# Designing a minibinder against a LysR family transcriptional regulator

A surface that mixes oily and charged side chains sets a binder a double task: it must cover the nonpolar groups without leaving nearby polar groups short of partners. The site on this LysR family transcriptional regulator from Pseudomonadota was such a surface, built from helices, strands and loops.

Target sequence: MDLKRLKYFCAVVEHGSISKAAQALHISQPPLSKRLQELEEEVGAPLFLRQSGKIEPTPTGFFLYNHAVEVLKNIQNIERETQLFAGRPERSKSG

Starting binder, a 64-residue minibinder with three helices: SEEEIRKIVRPKIEKIVDIYSRRADNGEPLTKEERKYISETLNSMSPEERKIALEIQEEIYSAQ

Modelled complex:
Amino acid sequence: MDLKRLKYFCAVVEHGSISKAAQALHISQPPLSKRLQELEEEVGAPLFLRQSGKIEPTPTGFFLYNHAVEVLKNIQNIERETQLFAGRPERSKSG
Amino acid sequence: SEEEIRKIVRPKIEKIVDIYSRRADNGEPLTKEERKYISETLNSMSPEERKIALEIQEEIYSAQ
């Protein structure tokens, strides 16, 4: 399980659509679908249910989503804090 | 029994599905309160209850 797969997984949960998630990620659908299938195989349980063009998380899928969001937020925080420690300013406008 | 478990689990899954439907209908992301409710509800279930939860979710979507 890696950060790229978690990012792809979260995008699909958030958009409710593999096609919309692929557009947001700037990749095609086949590699996105393959990464999701690999993640389901690694977990050993389905993470999504597909219904009439919709895709919604299973109970296991939602559990993973909640944790994956926190992991991805922490990565962003580490990046920002490291830049501040190194003396680089945040991307914000002063007064 | 499985029937008793289904009686307990079904209303919980119906509420979770209603929350997903509310997001789909109004386009607003899940609130912190909604995410907390779903998380706590699913985490309180036993492994057997979670298997049945998936089955019920599948049934709801099949019934349309």

All structures and outcomes here were computed by a structure prediction model, so real binding may differ.

In the starting model, binder Tyr20, Arg35, Ile38 and Leu42 surrounded target Phe62, while the binder's third helix ran past target Leu49, Gln51 and Pro59. Every mutation was made in the binder, on the best design up to that point, called the working design.

## 1. Positions 35, 57 and 58

With arginine 35 to tyrosine, glutamine 57 to isoleucine and glutamate 58 to methionine, predicted association was strongly disfavored relative to the working design. The model found no reliable placement. Arg35 had rested on target Phe62, and Gln57 and Glu58 on target Leu49. Gln57 had also hydrogen-bonded to the backbone of target Pro57, which an isoleucine side chain cannot do.

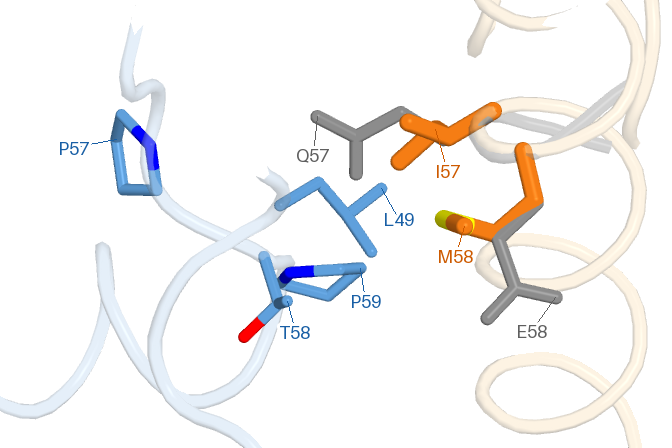
Binder Ile57 and Met58 overlaid on the earlier pose near target Leu49 and Pro57, with old side chains gray, new ones orange and target residues blue. Here and below, any dashes link polar atoms that lie close in one sampled model; some don't hold up in repeat predictions, and the text doesn't count them.

## 2. Positions 20 and 57

The binder with tyrosine 20 to glutamine and glutamine 57 to serine was a much weaker predicted hit. Its pose was unresolved. Tyr20, in the first helix, had lain against target Glu56, Pro57 and Phe62. Glutamine lacks that broad ring, and serine was probably too short to reach the target backbone.

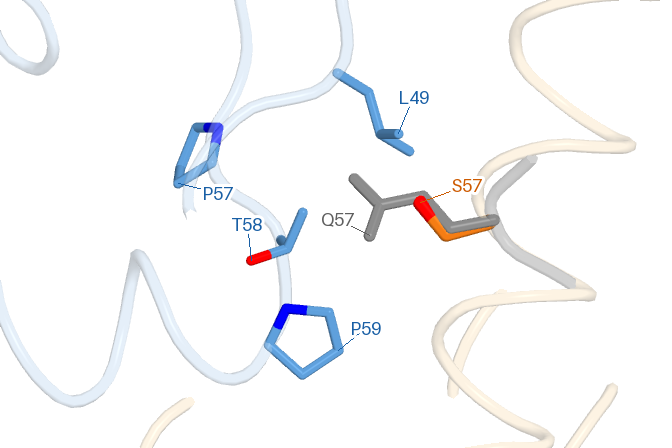
Glutamine 57 to serine, overlaid on the earlier pose beside target Leu49 and Pro57.

## 3. Positions 20, 47 and 58

Introduced together, tyrosine 20 to tryptophan, proline 47 to aspartate and glutamate 58 to lysine were a predicted setback for binding. No dependable pose emerged. Pro47 had made no lasting target contact, so the bulkier ring at 20 or the charge reversal at 58 seemed likelier causes, though a change in the binder's fold was also possible.

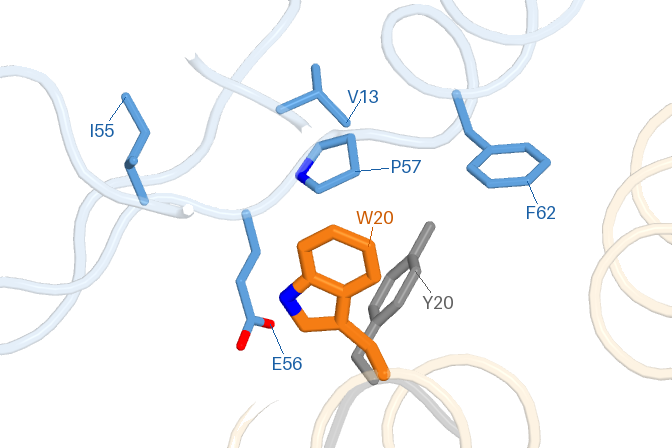
Tyrosine 20 to tryptophan, overlaid on the earlier pose near target Glu56, Pro57 and Phe62.

## 4. Positions 35 and 57

The read on arginine 35 to tryptophan and glutamine 57 to glutamate was probably a large loss in predicted affinity. The placement was uncertain. Tryptophan removed a positive charge that had been near target Lys73, but added rigid bulk. Glutamate kept glutamine's shape while losing the amide that can donate a hydrogen bond to a backbone carbonyl.

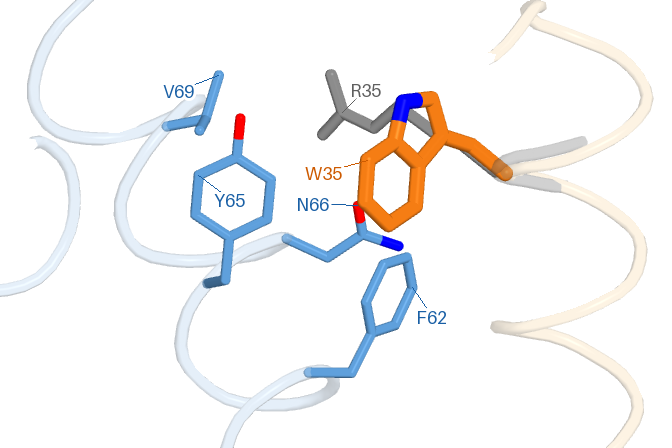
Arginine 35 to tryptophan, overlaid on the earlier pose near target Phe62, Tyr65 and Asn66.

## 5. Positions 23 and 38

For the binder carrying arginine 23 to glutamine and isoleucine 38 to leucine, modelled association was heavily disfavored. It could not be placed with confidence. Arg23 had only grazed target Val13, and Ile38, in the second helix, had met target Phe62. Leucine branches differently and may have fitted less well, but the contacts hardly explained so large a drop.

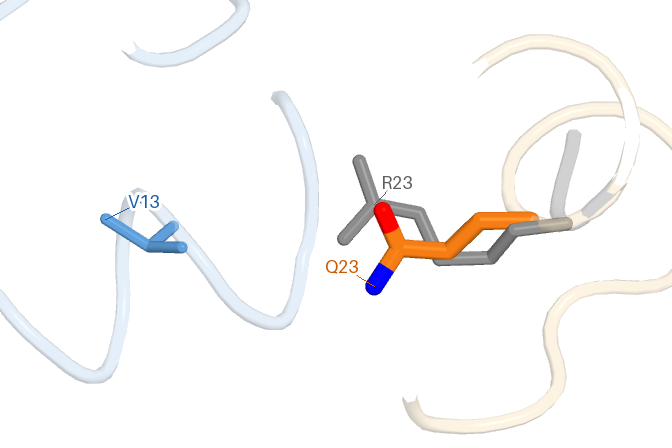
Arginine 23 to glutamine, overlaid on the earlier pose beside target Val13.

## 6. Positions 38 and 53

Isoleucine 38 to glycine with alanine 53 to methionine gave a weaker predicted hit than the working design. The pose was again doubtful. Glycine removed the side chain facing target Phe62 and tends to loosen helices, while methionine added bulk where Ala53 had just brushed target Pro59.

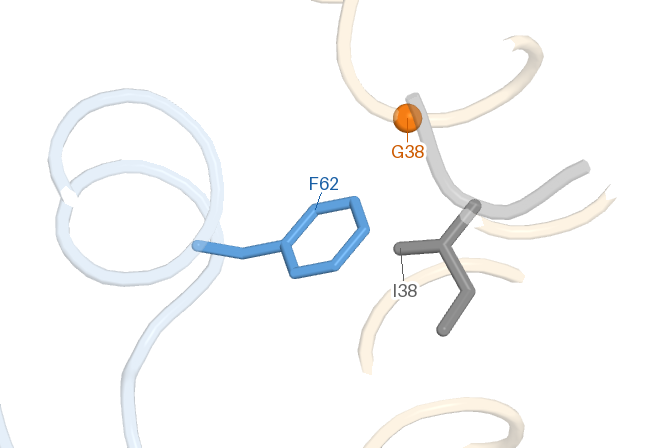
Isoleucine 38 to glycine beside target Phe62.

## 7. Positions 20, 42 and 61

Tyrosine 20 to glutamate, leucine 42 to phenylalanine and tyrosine 61 to asparagine were a major setback for predicted binding. The model settled on no clear arrangement. Glutamate probably brought like charge toward target Glu56, and phenylalanine may have crowded Leu42's place against target Pro59 and Phe62. Tyr61 had contacted target Leu49, Gln51 and Glu56, but its share of the loss could not be separated.

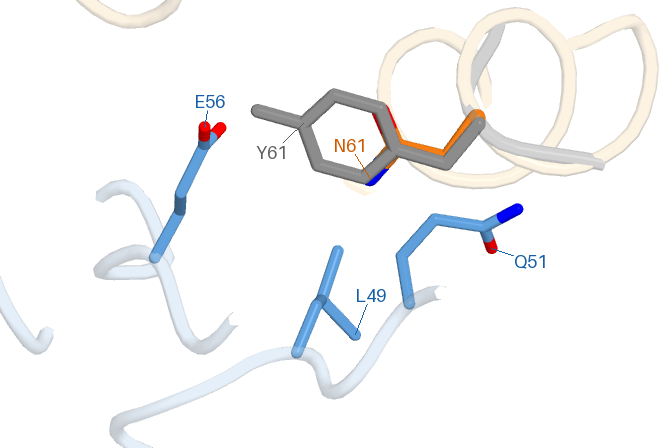
Tyrosine 61 to asparagine, overlaid on the earlier pose near target Leu49, Gln51 and Glu56.

## 8. Positions 23 and 30

Arginine 23 to lysine and leucine 30 to isoleucine probably meant a loss in computed affinity. No trustworthy pose resulted. Arg23 and the loop residue Leu30 had only skimmed target Val13 and Phe62, respectively, so the contacts offered little explanation for these conservative swaps.

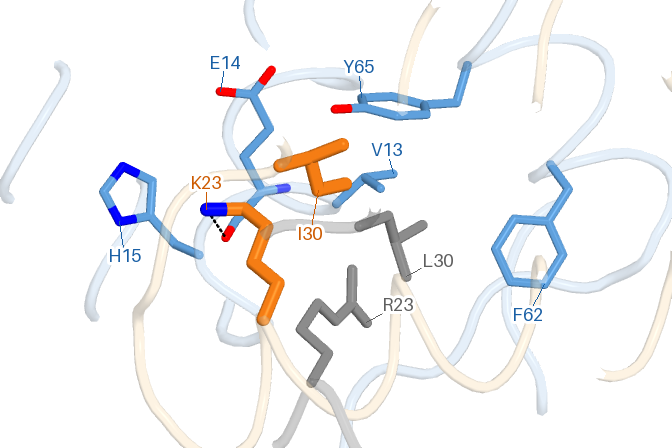
Arginine 23 to lysine and leucine 30 to isoleucine near target Val13, Glu14, Phe62 and Tyr65.

## 9. Positions 17 and 61

With valine 17 to arginine and tyrosine 61 to lysine, predicted association was strongly favored over the working design. Val17 had made no consistent target contact, whereas Arg17 formed a salt bridge with target Glu56. Lys61 gave up the tyrosine's hydrogen bond to Glu56, but still lay against target Leu49, Gln51 and Glu56, and hydrogen-bonded to the backbone of Gln51, Ser52 and Lys54. Positive charge near the acidic Glu56 plausibly helped, although neither mutation was tested alone.

The pose also shifted. Binder Ile16 reached target Phe62, and Tyr20 gained packing and a hydrogen bond to the backbone at target Val13. Binder Arg35 and Leu42 left Phe62, and Ser39 lost its hydrogen bond to target Asn66. This became the working design.

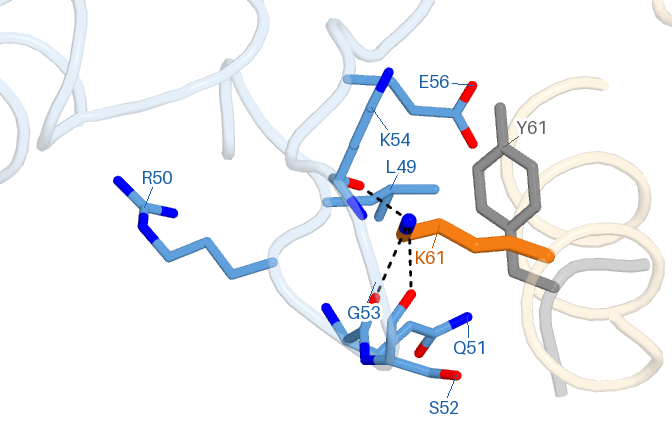
Tyrosine 61 to lysine among target Leu49, Gln51, Ser52, Lys54 and Glu56.

## 10. Positions 54, 57 and 61

The binder with leucine 54 to glutamate, glutamine 57 to alanine and lysine 61 to valine was a weaker modelled hit. Leu54 had covered target Leu49, Thr58 and Pro59. Of these, Glu54 kept only Pro59, and hydrogen-bonded to target Thr60 instead. Ala57 and Val61 retained some packing but lost their predecessors' hydrogen bonds to the target backbone. The new polar contacts apparently did not repay those losses.

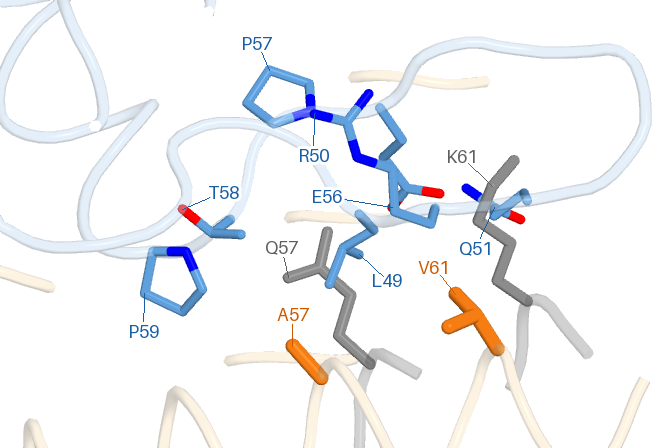
Lysine 61 to valine and glutamine 57 to alanine near target Leu49, Gln51 and Pro57.

## 11. Positions 20, 54 and 58

In combination, tyrosine 20 to leucine, leucine 54 to tyrosine and glutamate 58 to tyrosine were a severe predicted setback. The binder no longer had a well-defined placement. Leucine could not supply Tyr20's hydrogen bond to target Val13, and the new rings at 54 and 58 may have crowded target Leu49.

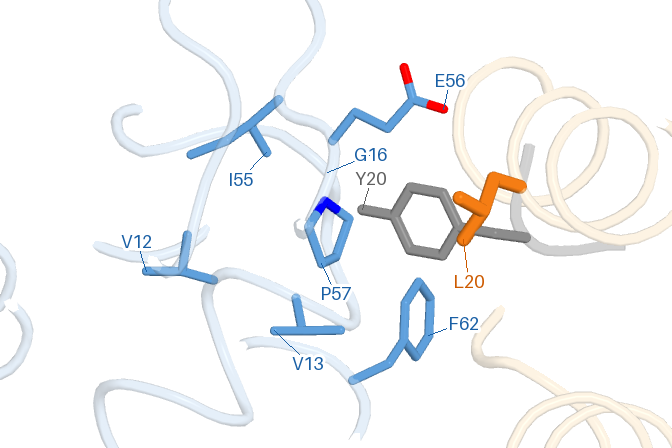
Tyrosine 20 to leucine near target Val13, Glu56, Pro57 and Phe62.

## 12. Positions 23, 24 and 42

The read on arginine 23 to lysine, alanine 24 to leucine and leucine 42 to alanine was probably a steep loss in modelled affinity. Lys23 lost a faint contact with target Glu14, while Ala42 still touched target Pro59. Leu24 pressed on target His15 and Gly16, which alanine had merely brushed. Its bulk may have displaced its neighbors, since binder Tyr20 left target Glu56, Pro29 left target Glu14, and Asp25 lost a salt bridge to target Lys54.

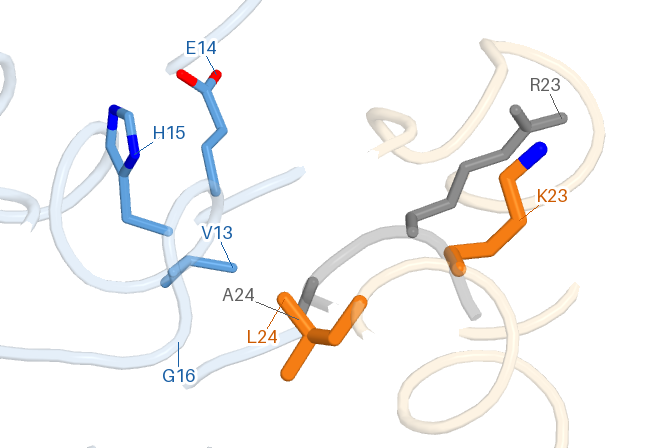
Alanine 24 to leucine and arginine 23 to lysine beside target Glu14, His15 and Gly16.

## 13. Positions 39, 58 and 61

For the binder carrying serine 39 to glycine, glutamate 58 to alanine and lysine 61 to valine, computed association was favored over the working design. Gly39, like serine, only grazed target Asn66. Ala58 kept the contact with target Leu49, and an uncharged methyl group plausibly suited that oily neighbor better than a carboxylate.

Val61 stayed against target Gln51 and Glu56 but lost Leu49 and the lysine's hydrogen bonds, so those bonds were evidently dispensable here. Polar links from binder Asp25 and Ser62 disappeared too, leaving the gain only partly explained. All three mutations were carried forward.

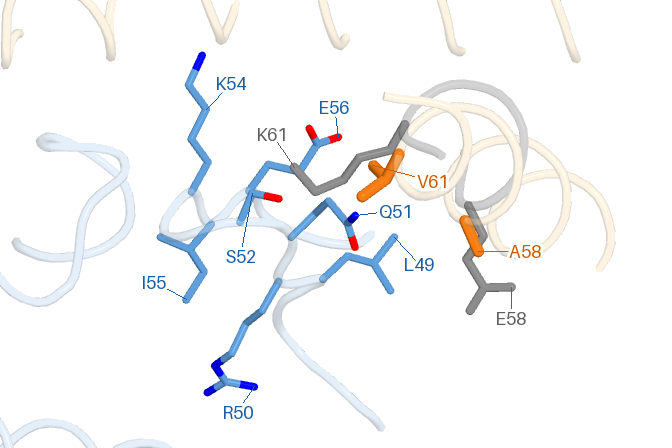
Lysine 61 to valine and glutamate 58 to alanine near target Leu49, Gln51 and Glu56.

## 14. Positions 2 and 43

Glutamate 2 to leucine with asparagine 43 to glutamate gave a predicted hit comparable to the working design. Position 2 stayed clear of the interface. Glu43 lay more fully against target Phe63 than asparagine had, and binder Leu42 regained target Phe62, but binder Arg35 approached the like charge of target Lys73. These effects may have cancelled, and the mutations were not kept.

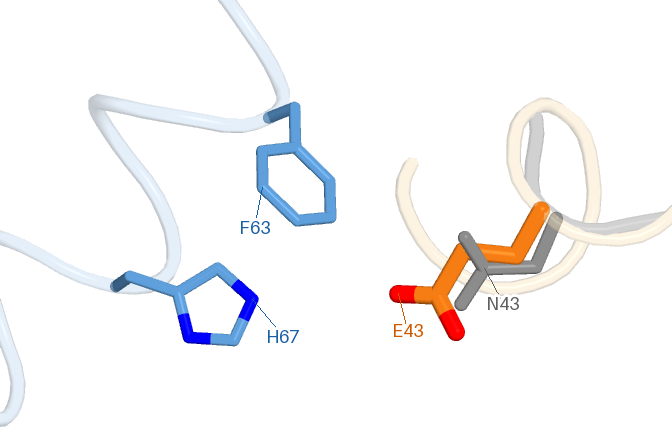
Asparagine 43 to glutamate near target Phe63 and His67.

## 15. Positions 20 and 38

Tyrosine 20 to glutamine and isoleucine 38 to phenylalanine were a large setback for modelled binding. No convincing pose remained. Both original residues had touched target Phe62, so removing one ring and inserting another probably spoiled the fit around it.

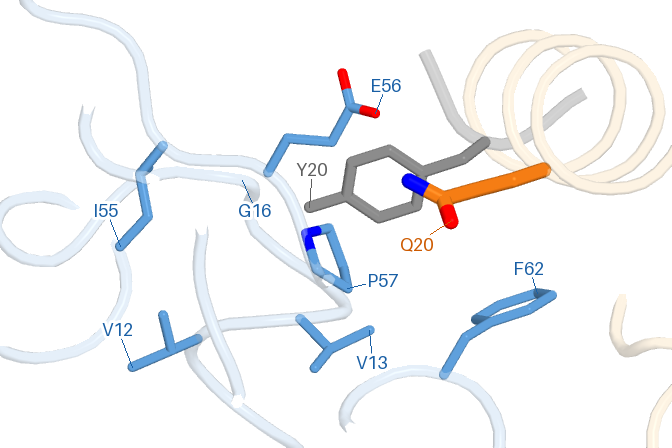
Tyrosine 20 to glutamine near target Val13, Pro57 and Phe62.

## 16. Positions 43, 54 and 57

Asparagine 43 to glutamate, leucine 54 to glutamate and glutamine 57 to alanine probably meant a loss in predicted affinity. Glu54 again traded target Leu49 and Thr58 for hydrogen bonds to Thr60. Ala57 touched target Pro59 but gave up Leu49 and the hydrogen bonds to Glu56 and Pro57. Glu43, against target Phe63, had been tolerated in design 14, which pointed to the other two mutations, both shared with design 10.

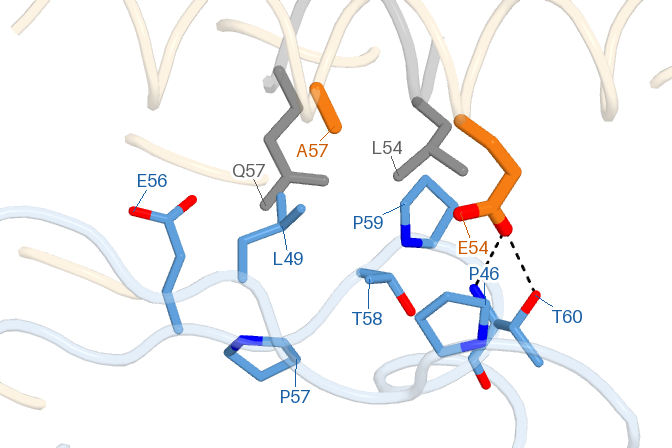
Leucine 54 to glutamate and glutamine 57 to alanine near target Leu49, Pro57, Pro59 and Thr60.

## 17. Positions 20 and 54

With tyrosine 20 to tryptophan and leucine 54 to glutamate, predicted association was strongly disfavored. Trp20 kept the tyrosine's packing partners and added target Gly16, but its hydrogen bond went to the backbone of target Ile55 rather than Val13. Glu54 made the same trade as before, and binder Arg35 lost its packing against target Asn66 and Val69. The larger ring may have disturbed the binder's seating.

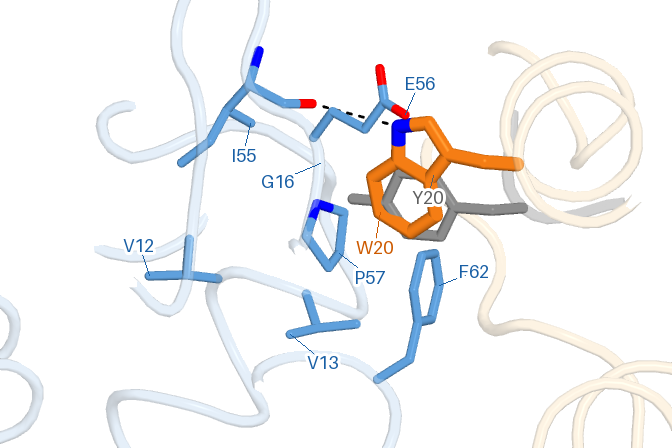
Tyrosine 20 to tryptophan among target Val13, Gly16, Ile55 and Phe62.

## The final design

Design 13 was the best overall, with a confidently modelled interface and far better predicted binding than the start. It carried valine 17 to arginine, serine 39 to glycine, glutamate 58 to alanine and tyrosine 61 to valine.

Final sequence: SEEEIRKIVRPKIEKIRDIYSRRADNGEPLTKEERKYIGETLNSMSPEERKIALEIQAEIVSAQ

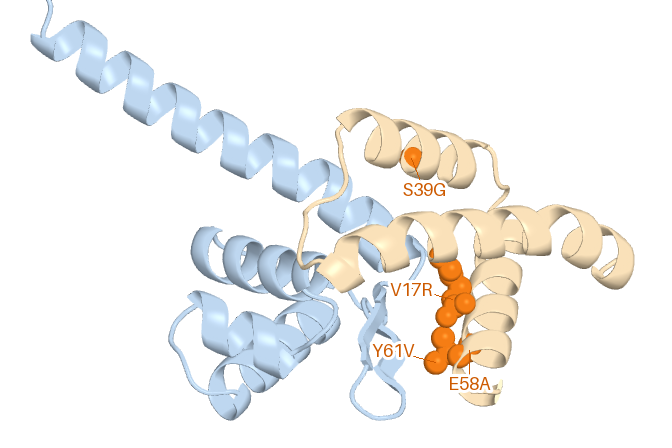
The final complex, with the target pale blue, the binder pale orange and side chains that differ from the start as orange spheres.

## What the target wants from a binder

Because mutations always came in groups, preferences at single positions were inferences. The predictions favored a close nonpolar fit around target Phe62, supplied by binder Ile16, Tyr20, Leu30 and Ile38, and against target Leu49 and Pro59, supplied by Leu54, with Leu42 also on Pro59. Binder Tyr20 and Gln57 combined packing with hydrogen bonds to the target backbone, and every design that replaced either fared worse.

The favored design also placed arginines at binder positions 17 and 35, paired with target Glu56 and Glu70. A small, neutral alanine suited position 58, and both lysine and valine appeared at 61 in improved designs.

The predictions argued against extra bulk at binder positions 20, 24, 38, 42 and 54, and against acidic side chains at 20, 54 and 57, even where a replacement made new hydrogen bonds.